Client: Which surface of cytidine deaminase does this 67-residue minibinder cover?

Target: MSTPSIDSQDGLVHGLTAIEIQKLGQRSAEAKERAYCPYSHFKVGCALLPKNTQSAIIVGANVENAAYPVGTCAERVALGTAVVQGLKYGDLKALAVATNSAPGSPASPCGMCRQFIREFCEPETPIVMYDREGGFLIKTLEELLPMSFGPTSLPSPDELDKIEEDMAKKQANK

Starting binder: QYYTRKDLNYILARQLINLLIREVGNPLTDEQAIEIKPEAFKLAKEYGPDMSEEEYTKEFLEVIAEQ

This is the structural model for those sequences.
């Protein structure tokens, strides 16, 4: 019987090596077990893989609150930690989430967390979603949040000044 | 595209084997294959797929046959 078919012919899946995927799964699953979720009991872990191979994986887990909207998802915990450690836009190779979701149906980030991720991650960034048995799906951030509004969607202050200057010149030349 | 943990184990095993074969040289002589098999297995155990020694040996032999 032949080995199961995998999309990547060179052993890469969405630009990630099997070792990277294994480590992301391990670290996000370990983080999940440290979640504070006394209300829902739904544990979520997150692992961030930096592009810089010398940088460690950064993790987070969800922190619930008695006032449910105050709760902080695993992704925001991890990204907040990464920002304190100096994370800049585009520094991440991948983001992983692990939950106790049923095999074949990994839970994905909620909509607010997708937007939060977009602030720090390029649309091409792979999002790896693990179920309780370590099975996974990978989607790009673009696939999860198409036509997203992100930091590259806003003109810089310098670009705004240039636009205003050009508009003033066009009006003066009328 | 959903992948099981077993799918990942197969990919990982083959990547590790191919990496080691590339370090030694392609194609391997029988003597080279015997010499690297313990190191390939050690790498699989350390980074490795959750698979039995029998399963890993099968993958190792399949990769050797494909070179």

Consultant: It covers the target's N-terminal loop, the helix around A18 to Q22, the strand around F136 and the loop at G104. Every structure and outcome here is a computed prediction, not a laboratory measurement.

Client: Is Y3I/R5N in the binder likely to reinforce the interaction?

Consultant: No, it is predicted to stay as is. I3 trades contact with target V13 for P4 but keeps the packing and backbone hydrogen bond with F136, which apparently need no aromatic ring. Binder N5 rests against target G134. The start remains the current lead.

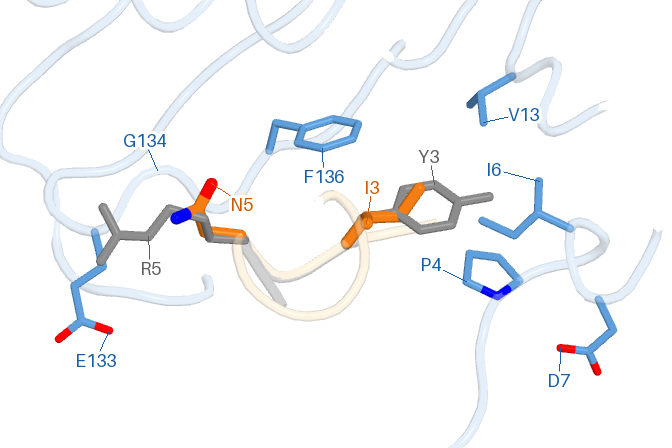
Y3I/R5N near target P4, V13, G134 and F136, with old side chains gray, new ones orange and target residues blue. In every panel, a dashed line is a polar contact in that particular model; the text follows the consensus of the predictions, so the two can differ.

Client: What does L19A/P49F do to complex formation?

Consultant: It is predicted to favour it, and this mutant becomes the current lead. Binder position 19 makes no lasting contact either way, and loop residue 49 still only grazes target Q22. Binder Y47 gains packing on target I19, suggesting an indirect effect, but neither replacement can be credited alone.

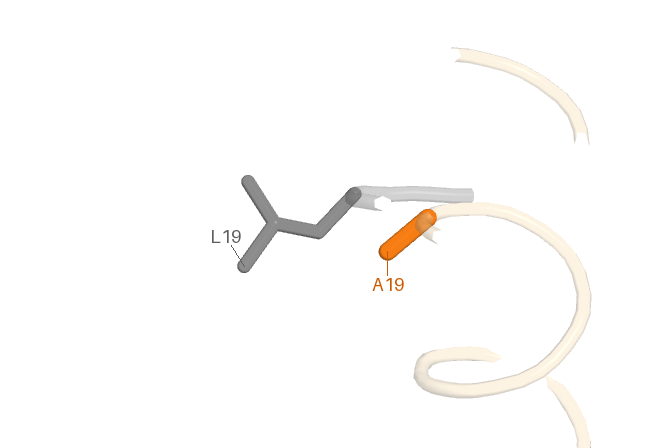
L19A, with no target residue close enough to draw.

Client: Is R14P/N18F enhancing, neutral or detrimental for affinity?

Consultant: Strongly detrimental, by prediction. Neither original residue holds the target, yet the mutant cannot be placed on it reliably. Proline inside helix 1 may disrupt the helix that presents binder L8, I11 and Q15, though N18F could contribute.

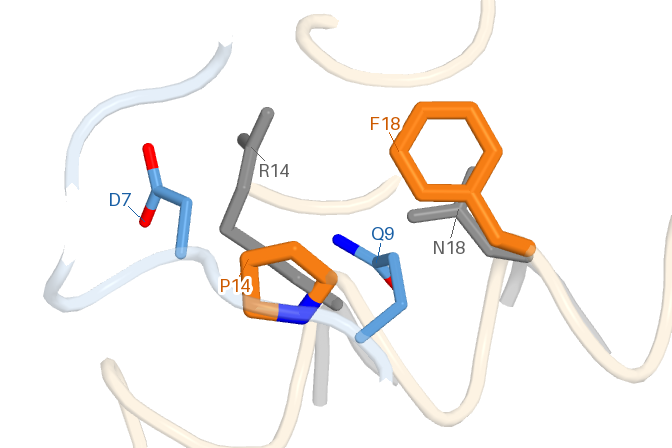
R14P/N18F laid onto the earlier pose, near target D7 and Q9.

Client: Does the E59V mutant bind less or more avidly than the current lead?

Consultant: More avidly, as modelled, so it is carried forward. Neither side chain at this helix 3 position steadily touches the target. Binder Q15 picks up a hydrogen bond to the backbone of target A18, but the contacts do not explain how.

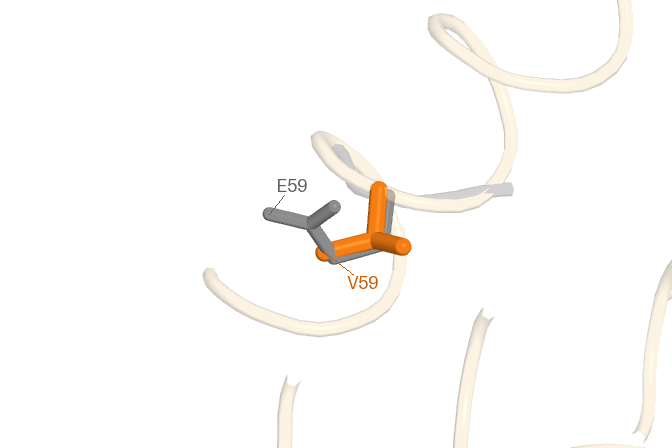
E59V, with the old binder laid onto the new pose and no target residue nearby.

Client: How would L8V change engagement?

Consultant: It is expected to weaken it, so leucine stays. From helix 1, L8 nestles against target A18, I21, Q22 and F136, whereas valine loses Q22. The shorter side chain probably fills this largely nonpolar patch less well, and its branching is less suited to a helix.

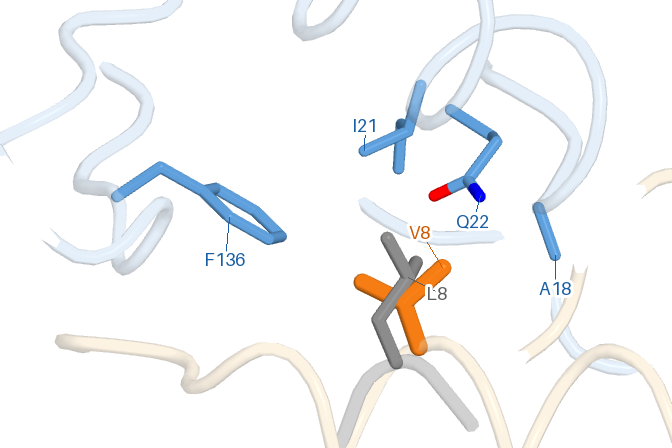
L8V among target A18, I21, Q22 and F136.

Client: Is E23R/L43E likely to reinforce the interaction?

Consultant: No change is predicted, and the current lead stands. In helix 1, E23 only brushes the target's N-terminus, and arginine finds no partner. Binder positions 43, in helix 2, and 20 lose target P4 while binder Y3 and D7 gain it, which may compensate.

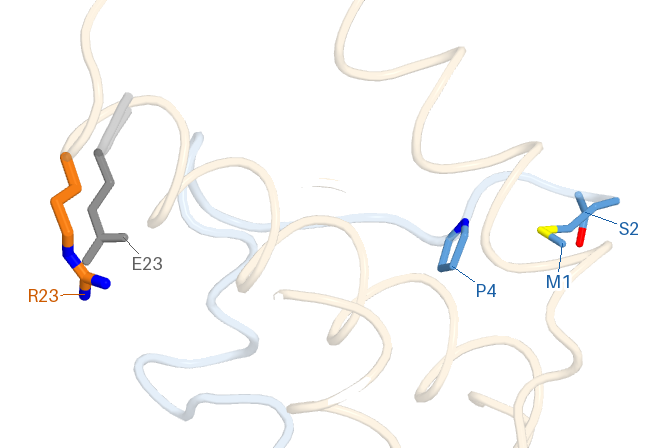
E23R near target M1, S2 and P4.

Client: What do you predict for complex formation with A19E?

Consultant: It should be unaffected, so A19 stays. In the current lead this alanine lies against target P4, which glutamate does not. Again, binder L20 and L43 release P4 as Y3 and D7 take it up, suggesting that the target loop has several comparable placements.

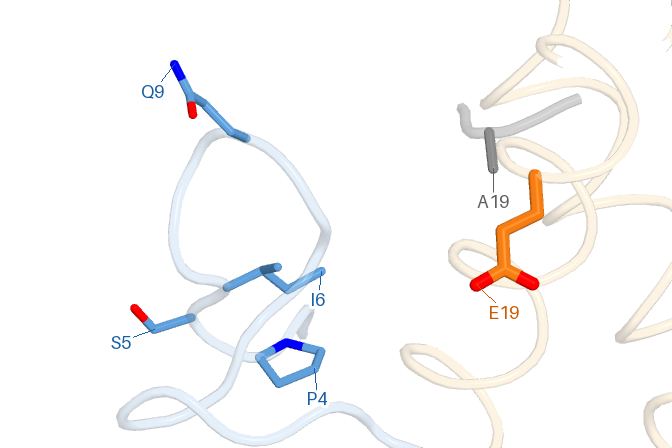
A19E near target P4, S5, I6 and Q9.

Client: How would you classify A19T/Y47F for affinity?

Consultant: Neutral in the prediction, and not adopted. Threonine gives up target P4. In helix 2, F47 keeps its packing on target I19, so the tyrosine hydroxyl seems dispensable. Its backbone hydrogen bond to target Q22 disappears without evident net cost.

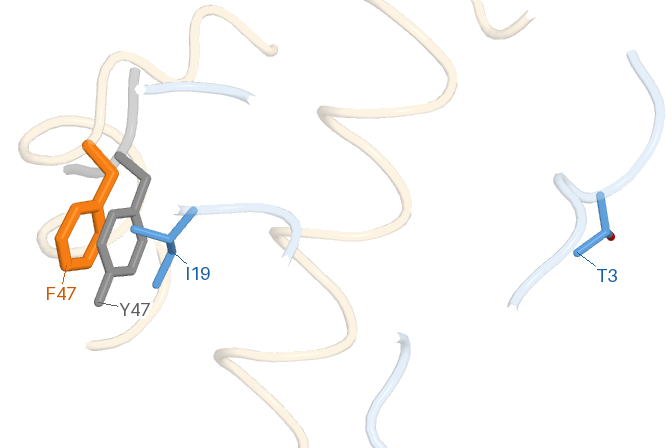
Y47F near target T3 and I19.

Client: Does A19I/Y47F bind less or more avidly?

Consultant: About equally, as computed, leaving the current lead in place. Isoleucine also loses target P4. This time binder F47 retains both target I19 and the bond to Q22, and adds K23, yet that brings no overall advantage.

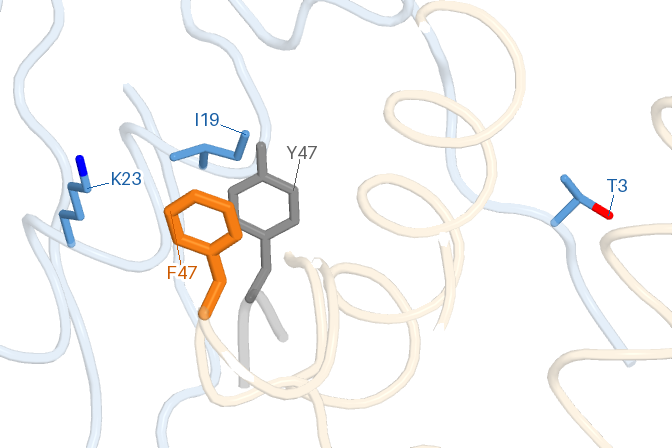
Y47F near target T3, I19 and K23.

Client: How would D30K change engagement?

Consultant: Predicted engagement is unchanged, so D30 stays. Neither side chain at this helix 2 position has a steady target partner, probably why reversing the charge matters little.

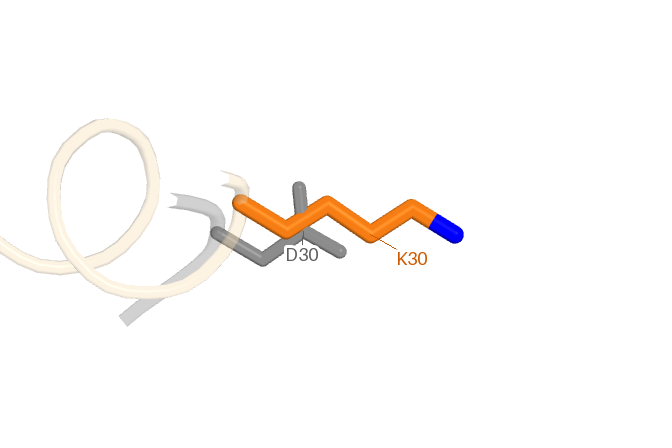
D30K, with no target residue in drawing range.

Client: Would R5T reinforce the interaction?

Consultant: No, it is expected to stay as is, and R5 remains. Arginine, in helix 1, lies against target E133 and G134, while threonine keeps only G134. Any attraction between arginine and the acidic E133 apparently contributes little.

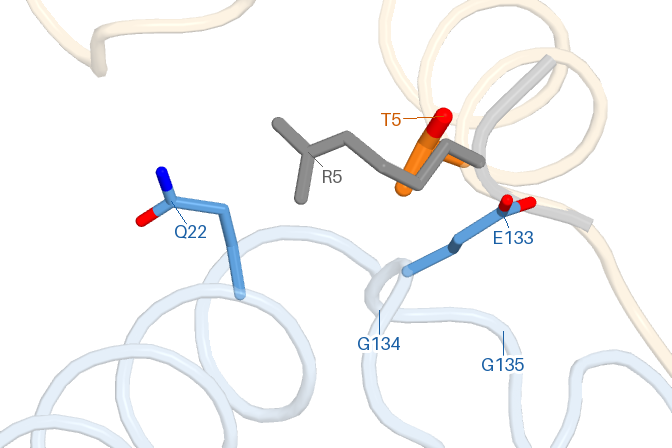
R5T near target Q22, E133, G134 and G135.

Client: What happens to complex formation with Q15Y/E23A?

Consultant: It is predicted to be unaffected, so neither is kept. In helix 1, Q15 hydrogen-bonds to the backbone of target G11 and A18. Tyrosine instead leans on target T17 and I19, perhaps an even trade of polar bonds for packing. Binder position 23 loses only glancing contacts.

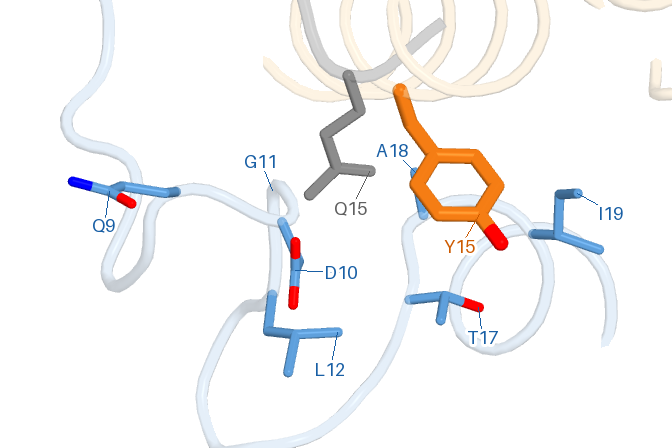
Q15Y near target G11, T17, A18 and I19.

Client: Is L12G/Q15E enhancing, neutral or detrimental?

Consultant: Strongly enhancing for predicted affinity, making it the current lead. Glycine gives up leucine's packing on target A18 and I19, while binder F49 gains I19. Binder E15 sits against target T17 and A18 and hydrogen-bonds to the A18 backbone. A carboxylate suits the exposed backbone amides at the start of a helix, and removing leucine may let that target helix settle closer. Both are inferences, since neither replacement appears alone.

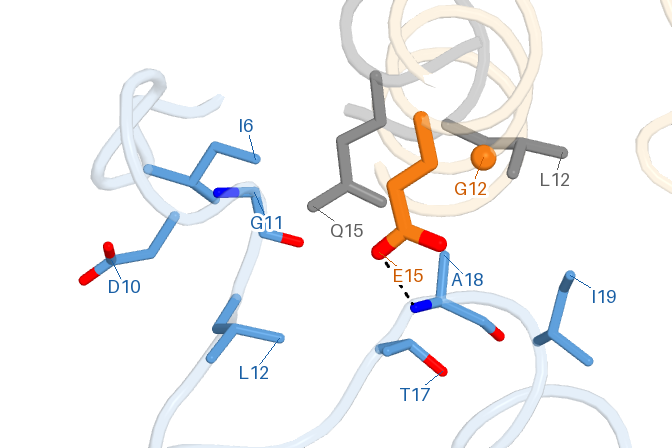
L12G/Q15E near target G11, T17, A18 and I19.

Client: Does R5P bind less or more avidly?

Consultant: Equally avidly, by prediction, so it is not retained. Arginine now only skims target E133 to G135, and proline rests on G134. Proline is probably tolerated because this is the beginning of helix 1, where its missing amide hydrogen matters little.

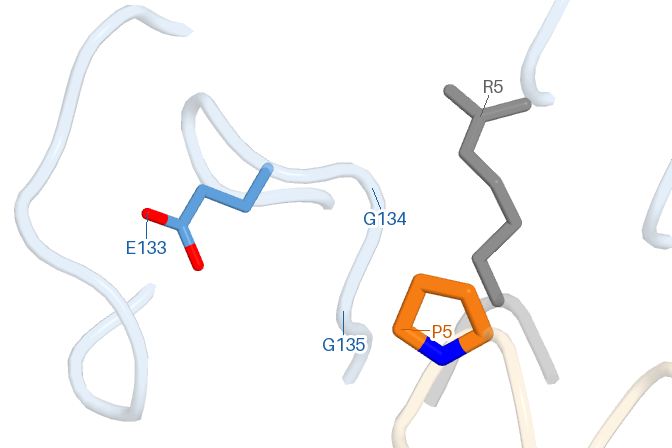
R5P near target E133, G134 and G135.

Client: How would Y2W/D7L change engagement?

Consultant: It greatly weakens modelled engagement and is dropped. Binder loop residue Y2 hydrogen-bonds to target D131 and the G104 backbone. Tryptophan stays against the target strand but loses both bonds and the packing on G104 and P106. Binder G48 also loses its bond to target Q22. Since binder D7 hardly meets the target, Y2W is the likelier cause, though it is not isolated.

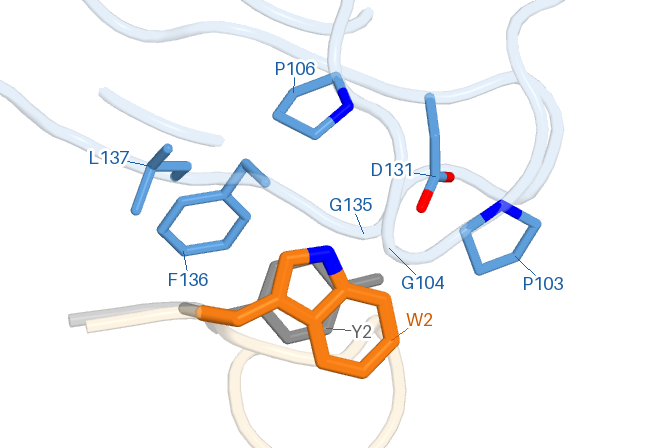
Y2W near target G104, P106, D131 and F136.

Client: Is Y10N/F49Y likely to reinforce the interaction?

Consultant: No, it is predicted to undermine it. In helix 1, asparagine loses the contact that Y10 makes with target P4, a typical pairing of aromatic ring and proline. Binder Y49 keeps target A18 and Q22 but swaps packing on I19 for a hydrogen bond to its backbone. Either loss of nonpolar contact could be responsible.

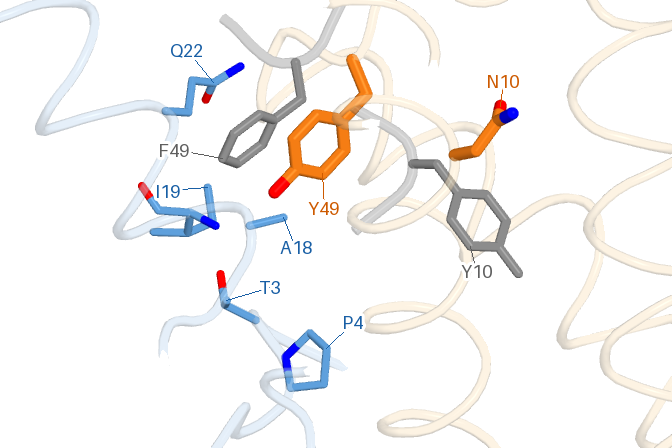
Y10N/F49Y near target P4, A18, I19 and Q22.

Client: Which design ranks best overall?

Consultant: The one carrying L12G/Q15E/L19A/P49F/E59V. It is predicted to be far better than the start, with a confidently modelled interface.

Its sequence: QYYTRKDLNYIGARELINALIREVGNPLTDEQAIEIKPEAFKLAKEYGFDMSEEEYTKVFLEVIAEQ

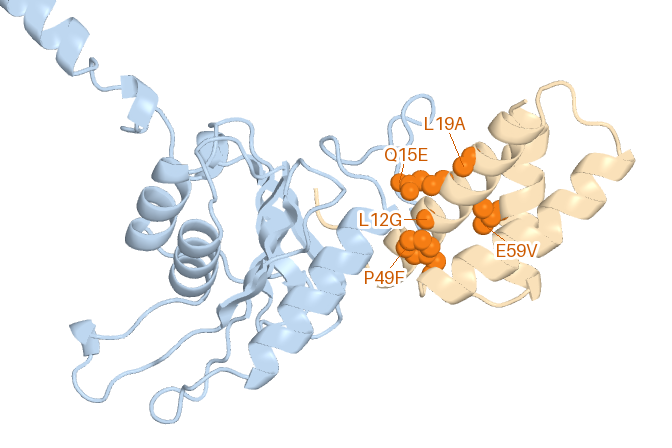
The final complex, target pale blue and binder pale orange, with side chains that differ from the start as orange spheres.

Client: What does this target want from a binder?

Consultant: The predictions favour tyrosine at binder position 2, bridging target G104 and D131, and a position 3 whose backbone pairs with target F136, with either tyrosine or isoleucine serving. Along helix 1 they favour leucine at 8 between the target's helix and F136, with aromatic Y10 and nonpolar I11 against its N-terminal loop. Glycine at 12 together with glutamate at 15 suits the start of the target helix. An aromatic ring at 47 and phenylalanine at 49 cover target I19, while the binder backbone at 47 and 48 bonds to target Q22.

Valine at 59 is favoured for unclear reasons, and binder positions 5, 19, 23, 30 and 43 tolerate the replacements tried. The predictions argue against shortening L8 and, on evidence from paired replacements, against proline in the middle of helix 1, tryptophan at 2, or more polar residues at 10 and 49.